User: How does this nanobody sit on its target, a lactococcin 972 family bacteriocin from Streptomyces?

Target: MKRTAALVTATAVLTLGTGLTTPAFASTAAITTVRYGSTEAQLDNNPGNGAASWIWVWNPVKPAAVDYEDYNGNVHRLYVDAGHAATTQPPVDIWRIRACQYETNGIGYYFCGNWS

Starting binder: QVQLVESGGGLVQAGGSLRLACIASGRTFSNYNMAWFRQAPGKEREFVAAILWIEGTAYYGESVKGRFTISRDNAKNTVYLQMNRLKPEDTAVYFCAAQRRSDRYTIGEDDMDFWGQGTQVTVSS

Computed backbone of the complex, before any changes:
């Protein structure tokens, strides 16, 4: 599955005048990509165009998940089967994600990388 | 008060071996998932190995698989990490961590309930 990227690049902030900071070039939000094991996940927390944020997760060989945290501290999870991708548009803003991989021996645990 | 105390760290030449121990006190940890994490200077803390309470199943990070072995002795309330064929890249502070059995079914740095203070492992080239 291919996501259409509205790529927005962060730029330098130019400080103007006393006590004011005005960016000369608007910061552009980058898509956050995280990986753990064979899992890849992305967050497009899209503050500049009015569209909802969206979350994407994929793993070619194992069941996987992406954890995503809102600004109230609630952690959510989107699951995906091996060989598939999944996506969701959370109804709240998301500030960090982490990639997780299912490590099965029938016990049901996911192992996760660090938040990013 | 619950404590996890690591020991067995030190200086070792590349290719050598060390055995770390994590002794738990203040409560019995037989029904806890136990894990080792490590943090190299300037890097994020990363998963090394875990041993789950159910069936005693062990899991390893890719960089240590085949070289490190985690085990536990519930009678001594102790978890061990046998580290063989050590590389300079294994140099880090090693932390023991414990997670109460839970319905979250997740192992990660942010999912551990208790942490040790860490023990330094230095592998010289």
């Amino acid at each position: 599955m291919k996501r259409t990227a509205a790529l927005v690049t962060a730029t330098a902030v130019l400080t103007l005048g006393t006590g004011l900071t005005t960016p000369a070039f608007a910061s552009t939000a980058a898509i956050t990509t995280v990986r753990y094991g064979s899992t890849e996940a992305q967050l497009d927390n899209n503050p500049g165009n009015g569209a909802a944020s969206w979350i994407w997760v994929w793993n070619p060989v194992k069941p996987a998940a992406v954890d995503y945290e809102d600004y109230n501290g609630n952690v959510h999870r989107l699951y995906v089967d091996a060989g598939h991708a999944a996506t969701t548009q959370p109804p709240v803003d998301i500030w960090r994600i982490r990639a997780c991989q299912y490590e099965t021996n029938g016990i049901g645990y996911y192992f996760c990388g660090n938040w990013s | 008060q619950v404590q996890l105390v690591e020991s067995g760290g030190g200086l070792v030449q590349a290719g050598g071996s060390l055995r770390l121990a994590c002794i738990a006190s203040g409560r019995t940890f037989s029904n806890y998932n136990m894990a080792w994490f490590r943090q190299a200077p300037g890097k994020e803390r990363e998963f090394v190995a875990a041993i789950l309470w159910i069936e005693g199943t062990a899991y390893y990070g890719e960089s240590v698989k085949g070289r490190f072995t985690i085990s536990r002795d519930n009678a001594k309330n102790t978890v061990y990490l046998q580290m063989n064929r050590l590389k300079p890249e294994d140099t880090a502070v090693y932390f023991c961590a414990a997670q109460r059995r839970s319905d979250r079914y997740t192992i990660g740095e942010d999912d551990m309930d208790f942490w040790g203070q860490g023990t330094q492992v230095t592998v010289s080239s």

Expert: The binder's CDR3 runs along a target strand, pairing backbones with target Tyr110 and Cys112. CDR1 and CDR2 meet target Ile107, Tyr109 and Phe111, the framework reaches target Phe111 and Asn114, and CDR3 aspartates pair with target arginines. Numbering is sequential along each chain, not by an antibody scheme. All structures and effects on binding here are computed, not measured.

User: Binder Asn33 in CDR1 rests against target Tyr109 and hydrogen-bonds to it, while binder Glu109 in CDR3 grazes target Asn114. Good or bad for binding: p.Asn33Tyr with p.Glu109His?

Expert: Very bad, by prediction, so the start remains the parent, the design on which the next trial builds. The variant cannot be placed reliably. A tyrosine may crowd target Tyr109, but neither mutation is tested alone.

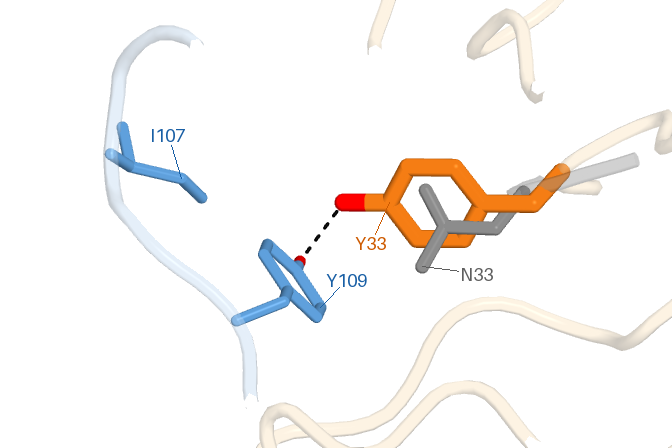
Binder p.Asn33Tyr by target Ile107 and Tyr109, with the old side chain gray, the new one orange and target residues blue. Here and below, any dashes link polar atoms that lie close in one sampled model; some don't hold up in repeat predictions, and the text doesn't count them.

User: Binder Leu52 in CDR2 lies against target Ile107 and Tyr109, and binder Gln99 in CDR3 brushes that tyrosine. Will p.Leu52Phe with p.Gln99Met let the binder engage more strongly?

Expert: No, it is predicted to engage far less strongly, and the parent stays. No dependable binding arrangement emerges. Phenylalanine may be too bulky for the leucine's place, though the methionine could also be responsible.

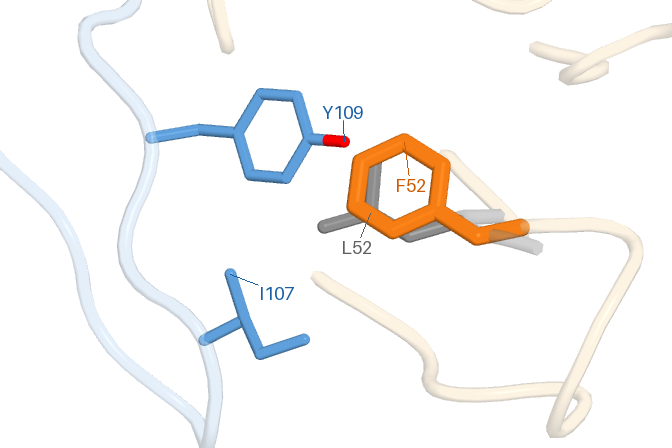
Binder p.Leu52Phe by target Ile107 and Tyr109.

User: Binder Ile54 in CDR2 contacts target Ile107, and binder Asp111 in CDR3 forms a salt bridge with target Arg98. Does p.Ile54Ala with p.Asp111Phe impair binding?

Expert: Yes, predicted binding is badly impaired, and the pair is dropped. Binder Ala54 makes no lasting contact, and the new phenylalanine leans on target Arg98. Binder Asp110 switches its salt bridge from target Arg96 to Arg98, and binder Thr106 gains contact with target Tyr110. Losing either the aspartate's charge or the isoleucine's hydrophobic contact could explain the decline.

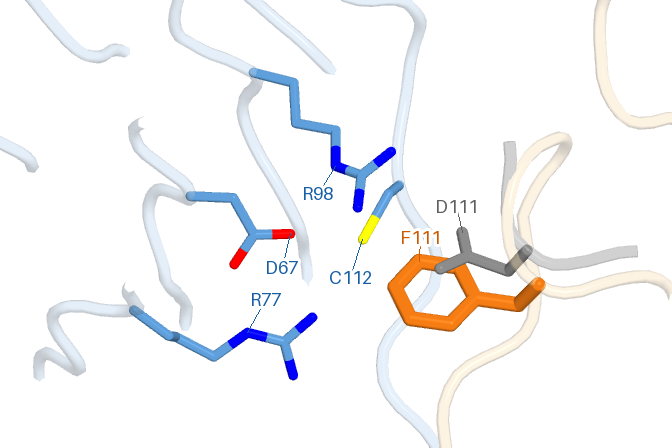
Binder p.Asp111Phe among target Asp67, Arg77, Arg98 and Cys112.

User: Binder Thr57 in CDR2 just reaches target Asn105. Binder Tyr105 in CDR3 lies against target Tyr109 and shares a backbone hydrogen bond with target Tyr110. Does p.Thr57Pro with p.Tyr105Gly raise, lower or preserve binding?

Expert: It raises predicted binding, and this variant becomes the parent. Binder Pro57 lightly touches target Asn105 and Ile107, while binder Gly105 keeps the backbone bond without the ring contact. Proline may steady CDR2, or glycine may ease the strand pairing; the trial cannot separate them.

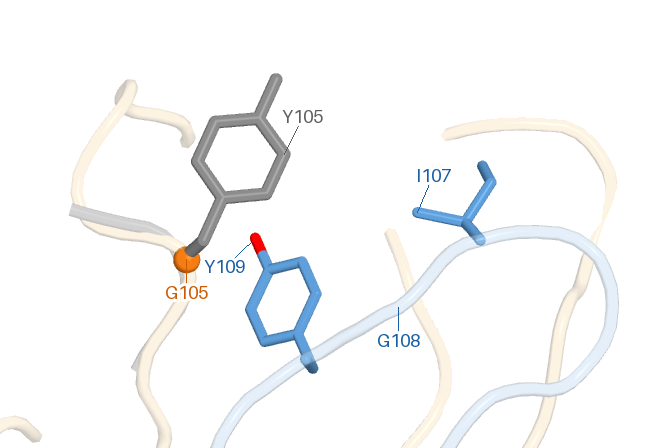
Binder p.Tyr105Gly by target Ile107, Gly108 and Tyr109.

User: Binder Glu109 still grazes target Asn114. Good or bad for binding: p.Glu109Tyr?

Expert: Bad, as modelled, so it is not kept. The tyrosine only skims target Cys112 and Asn114, and binder Asp110 loses its salt bridge to target Arg96. The large ring seems to find no snug fit in return.

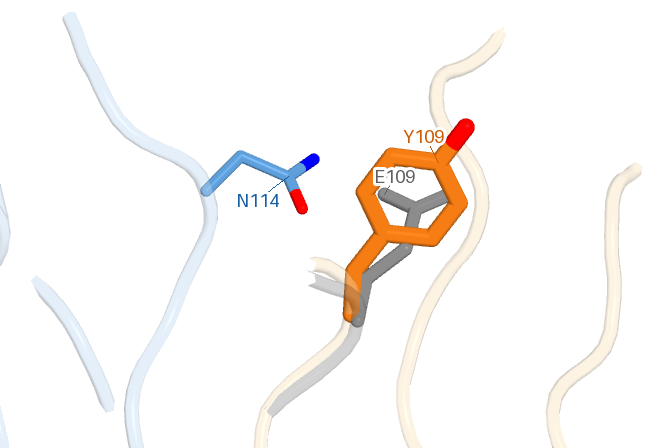
Binder p.Glu109Tyr near target Asn114.

User: Binder Gly105 bonds to the backbone of target Tyr110. Will p.Gly105Ile let the binder engage more strongly?

Expert: No, far less strongly in the prediction, so glycine stays. The binder's placement becomes uncertain. Since tyrosine also allows the backbone bond here, the trouble may be isoleucine's branching next to the backbone more than its size.

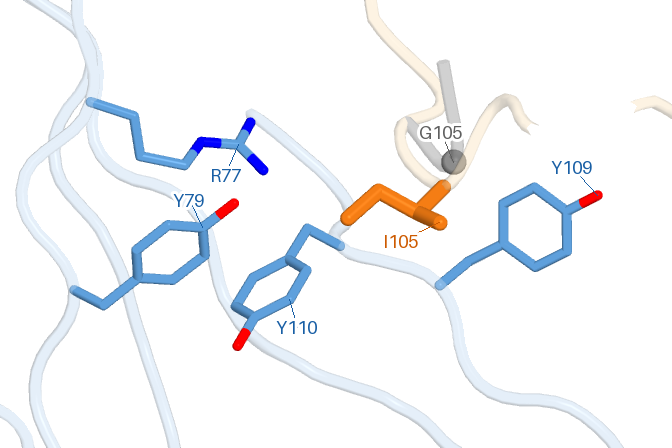
Binder p.Gly105Ile among target Arg77, Tyr79, Tyr109 and Tyr110.

User: Binder Gly108 in CDR3 makes glancing contact with target Cys112. Does p.Gly108Leu impair binding?

Expert: Yes, severe impairment is predicted, and the parent stands. There is no trustworthy complex to inspect. This glycine adjoins the paired backbones, where leucine probably lacks room or disfavors the loop's shape.

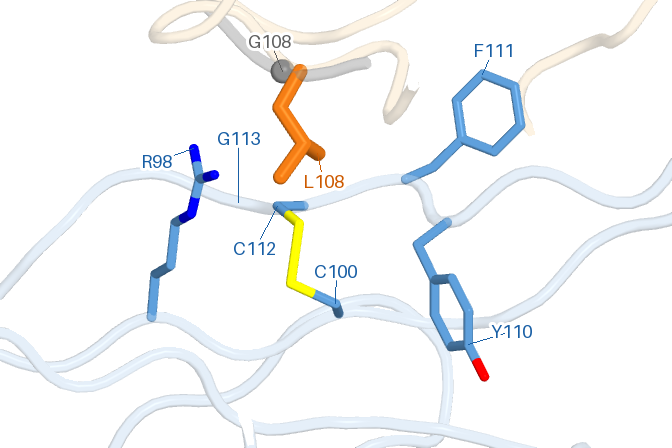
Binder p.Gly108Leu, laid onto the parent's pose, by target Arg98, Tyr110, Phe111 and Cys112.

User: Returning to binder Glu109, at the edge of target Asn114, does p.Glu109Pro raise, lower or preserve binding?

Expert: It raises computed binding and is carried into the parent. Proline settles against target Gly113, and its rigid ring may hold CDR3 in a suitable shape. Binder Asp110 again loses its bridge to target Arg96, so that bridge appears dispensable and its loss is unlikely to explain the p.Glu109Tyr result alone.

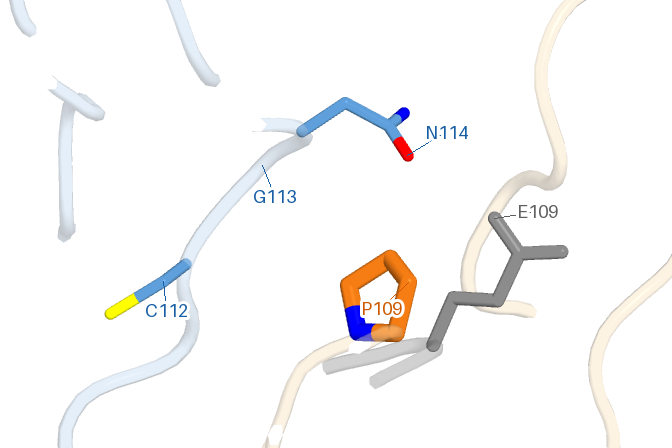
Binder p.Glu109Pro by target Cys112, Gly113 and Asn114.

User: Binder Asp111 pairs with target Arg98. Good or bad for binding: p.Asp111Trp?

Expert: Very bad, the prediction says, so aspartate stays. Tryptophan lies against target Arg98 and Cys112. Binder Thr106 gains contact with target Tyr110 and Cys112, and binder Asp110 bridges to target Arg98 but stops resting on target Trp115. Binder Pro109 also loses its fit against target Gly113. The new contacts apparently cannot replace the original charge pair and the arrangement it supports.

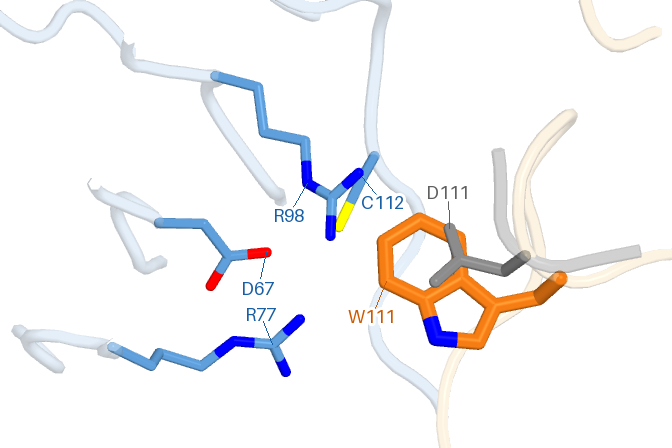
Binder p.Asp111Trp among target Asp67, Arg77, Arg98 and Cys112.

User: Binder Arg101 in CDR3 has no consistent target contact. Will p.Arg101Pro let the binder engage more strongly?

Expert: No, it is expected to engage about as strongly, and the parent is unchanged. Proline brushes target Tyr109. Binder Arg104 gains a salt bridge with target Asp67 but also nears the positive target Arg77, so attraction and repulsion may cancel.

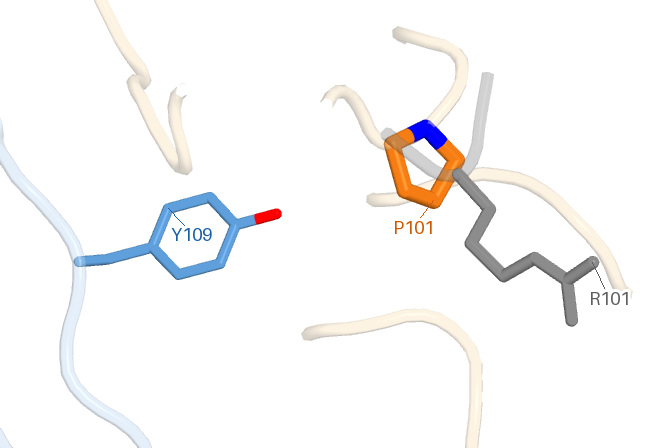
Binder p.Arg101Pro near target Tyr109.

User: Binder Phe29 in CDR1 makes no lasting contact with the target. Does p.Phe29Leu impair binding?

Expert: No, predicted binding is left essentially intact, though the mutation is not adopted. Leucine finds no regular partner either, which probably explains the tolerance.

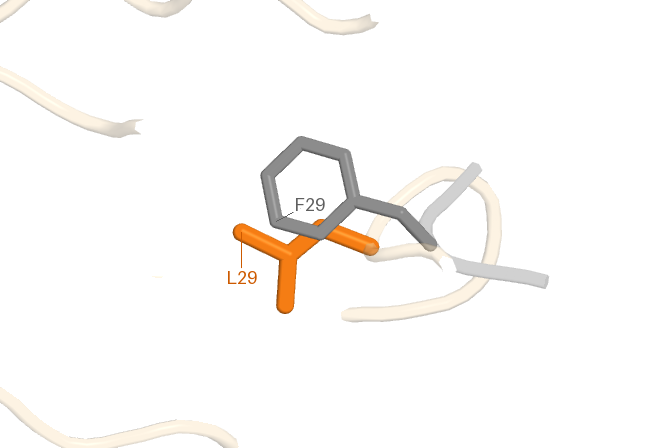
Binder p.Phe29Leu, with no target residue close enough to draw.

User: Binder Ile107 in CDR3 nestles against target Tyr109 and Phe111 and pairs backbones with target Tyr110 and Cys112. Does p.Ile107Thr raise, lower or preserve binding?

Expert: It lowers predicted binding sharply and is discarded. The variant has no reliable position on the target. Threonine keeps the branching but is smaller and polar, so it likely suits those aromatic rings poorly.

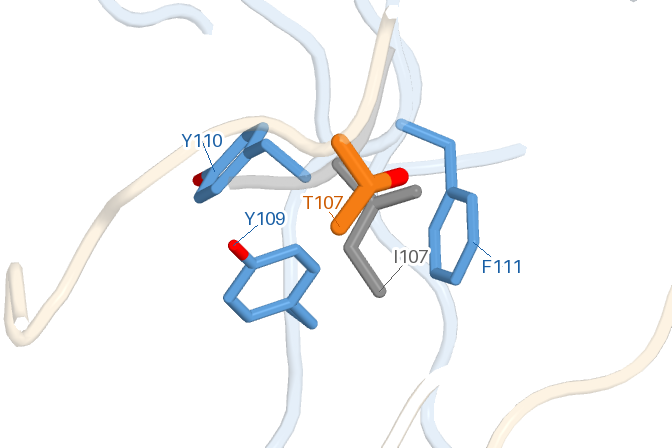
Binder p.Ile107Thr by target Tyr109, Tyr110 and Phe111.

User: In CDR2, binder Ala58 makes a backbone hydrogen bond to target Asn105. Binder Tyr59 contacts target Glu103, Thr104, Asn105 and Phe111 and hydrogen-bonds to the backbone of target Ile107. Good or bad for binding: p.Ala58Gln with p.Tyr59His?

Expert: Very bad, as computed, and neither is kept. Binder Gln58 retains the backbone bond, but binder His59 keeps only the contacts with target Glu103 and Phe111. The shorter histidine probably cannot match the reach of tyrosine's hydroxyl, although a cost from glutamine cannot be excluded.

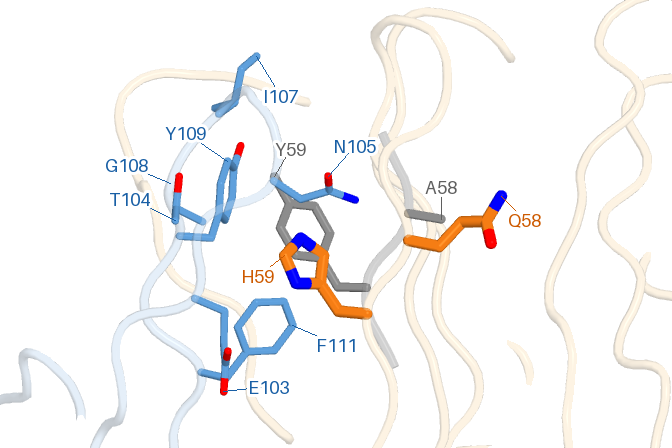
Binder p.Tyr59His and p.Ala58Gln by target Glu103, Thr104, Asn105, Ile107 and Phe111.

User: Binder Thr28 in CDR1 has no regular partner on the target. Will p.Thr28Ser let the binder engage more strongly?

Expert: No, about as strongly by prediction, so threonine stays. Serine also lacks a stable contact, and losing a methyl group outside the interface presumably matters little.

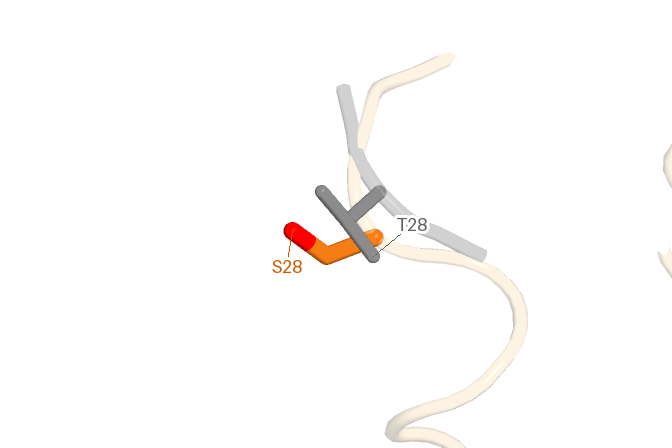
Binder p.Thr28Ser, with no target residue near enough to show.

User: Binder Pro109 sits against target Gly113. Does p.Pro109Lys impair binding?

Expert: Yes, modelled binding is impaired, and proline remains. Lysine only grazes target Asn114, and binder Arg45 loses its backbone hydrogen bond to that residue. With glutamate and tyrosine also faring worse than proline, this position seems to reward a compact, rigid residue over charge or bulk.

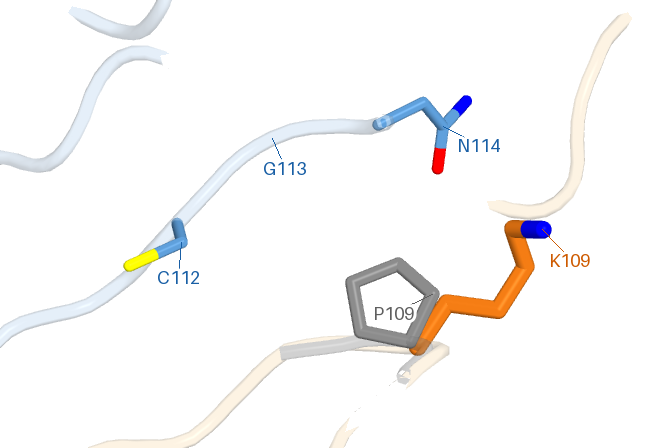
Binder p.Pro109Lys by target Cys112, Gly113 and Asn114.

User: Binder Phe114 in CDR3 has no persistent target contact. Does p.Phe114Leu raise, lower or preserve binding?

Expert: It roughly preserves predicted binding, and the parent is retained. Leucine likewise makes no lasting contact, so the interface probably does not depend on this ring.

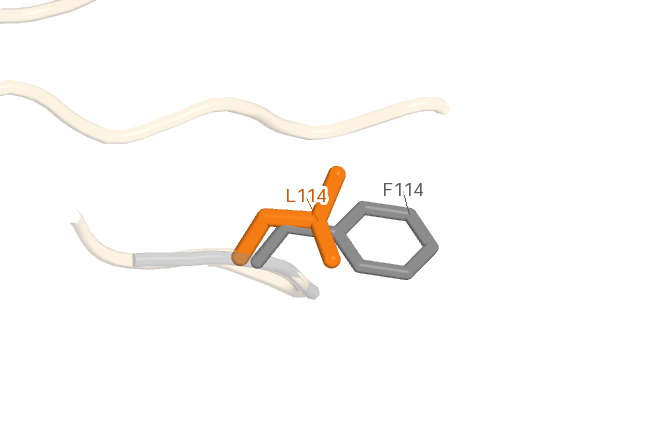
Binder p.Phe114Leu, with no target residue within drawing range.

User: Which design is best overall?

Expert: The one carrying p.Thr57Pro, p.Tyr105Gly and p.Glu109Pro. Its interface is confidently modelled, and its predicted binding is far better than that of the start.

Final binder: QVQLVESGGGLVQAGGSLRLACIASGRTFSNYNMAWFRQAPGKEREFVAAILWIEGPAYYGESVKGRFTISRDNAKNTVYLQMNRLKPEDTAVYFCAAQRRSDRGTIGPDDMDFWGQGTQVTVSS

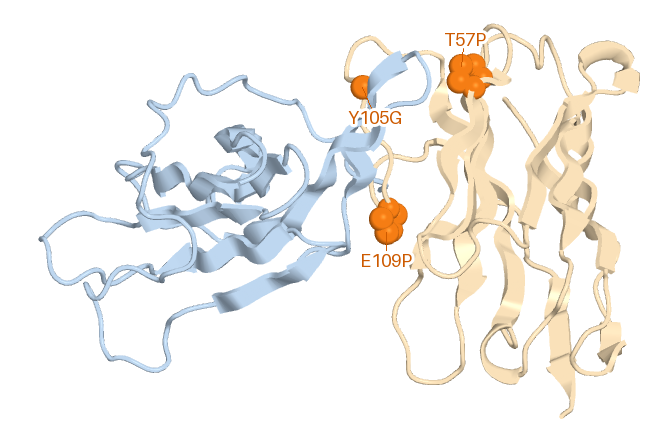
The whole final complex, with the target pale blue, the binder pale orange and side chains that differ from the start as orange spheres.

User: What does this target want from a binder?

Expert: The predictions favor a CDR3 that pairs with the backbone of target Tyr110 and Cys112, with hydrophobic binder Ile107 against target Tyr109 and Phe111. Around it, they favor glycine at binder positions 105 and 108, binder Pro109 against target Gly113, and the negative charge of binder Asp111 opposite target Arg98.

On weaker evidence from paired mutations, they favor binder Asn33 for hydrogen bonding to target Tyr109, nonpolar binder Leu52 and Pro57 against target Ile107, and the ring and hydroxyl of binder Tyr59. The framework contacts from binder Glu44, Arg45 and Phe47 persist but are untested, while the mutations tried at binder positions 28, 29, 101 and 114 change little.

The changes to avoid in the binder, by these predictions, are branched side chains at 105 or 108, a small polar residue at 107, long or bulky residues at 109, and aromatic rings in place of the charge at 111.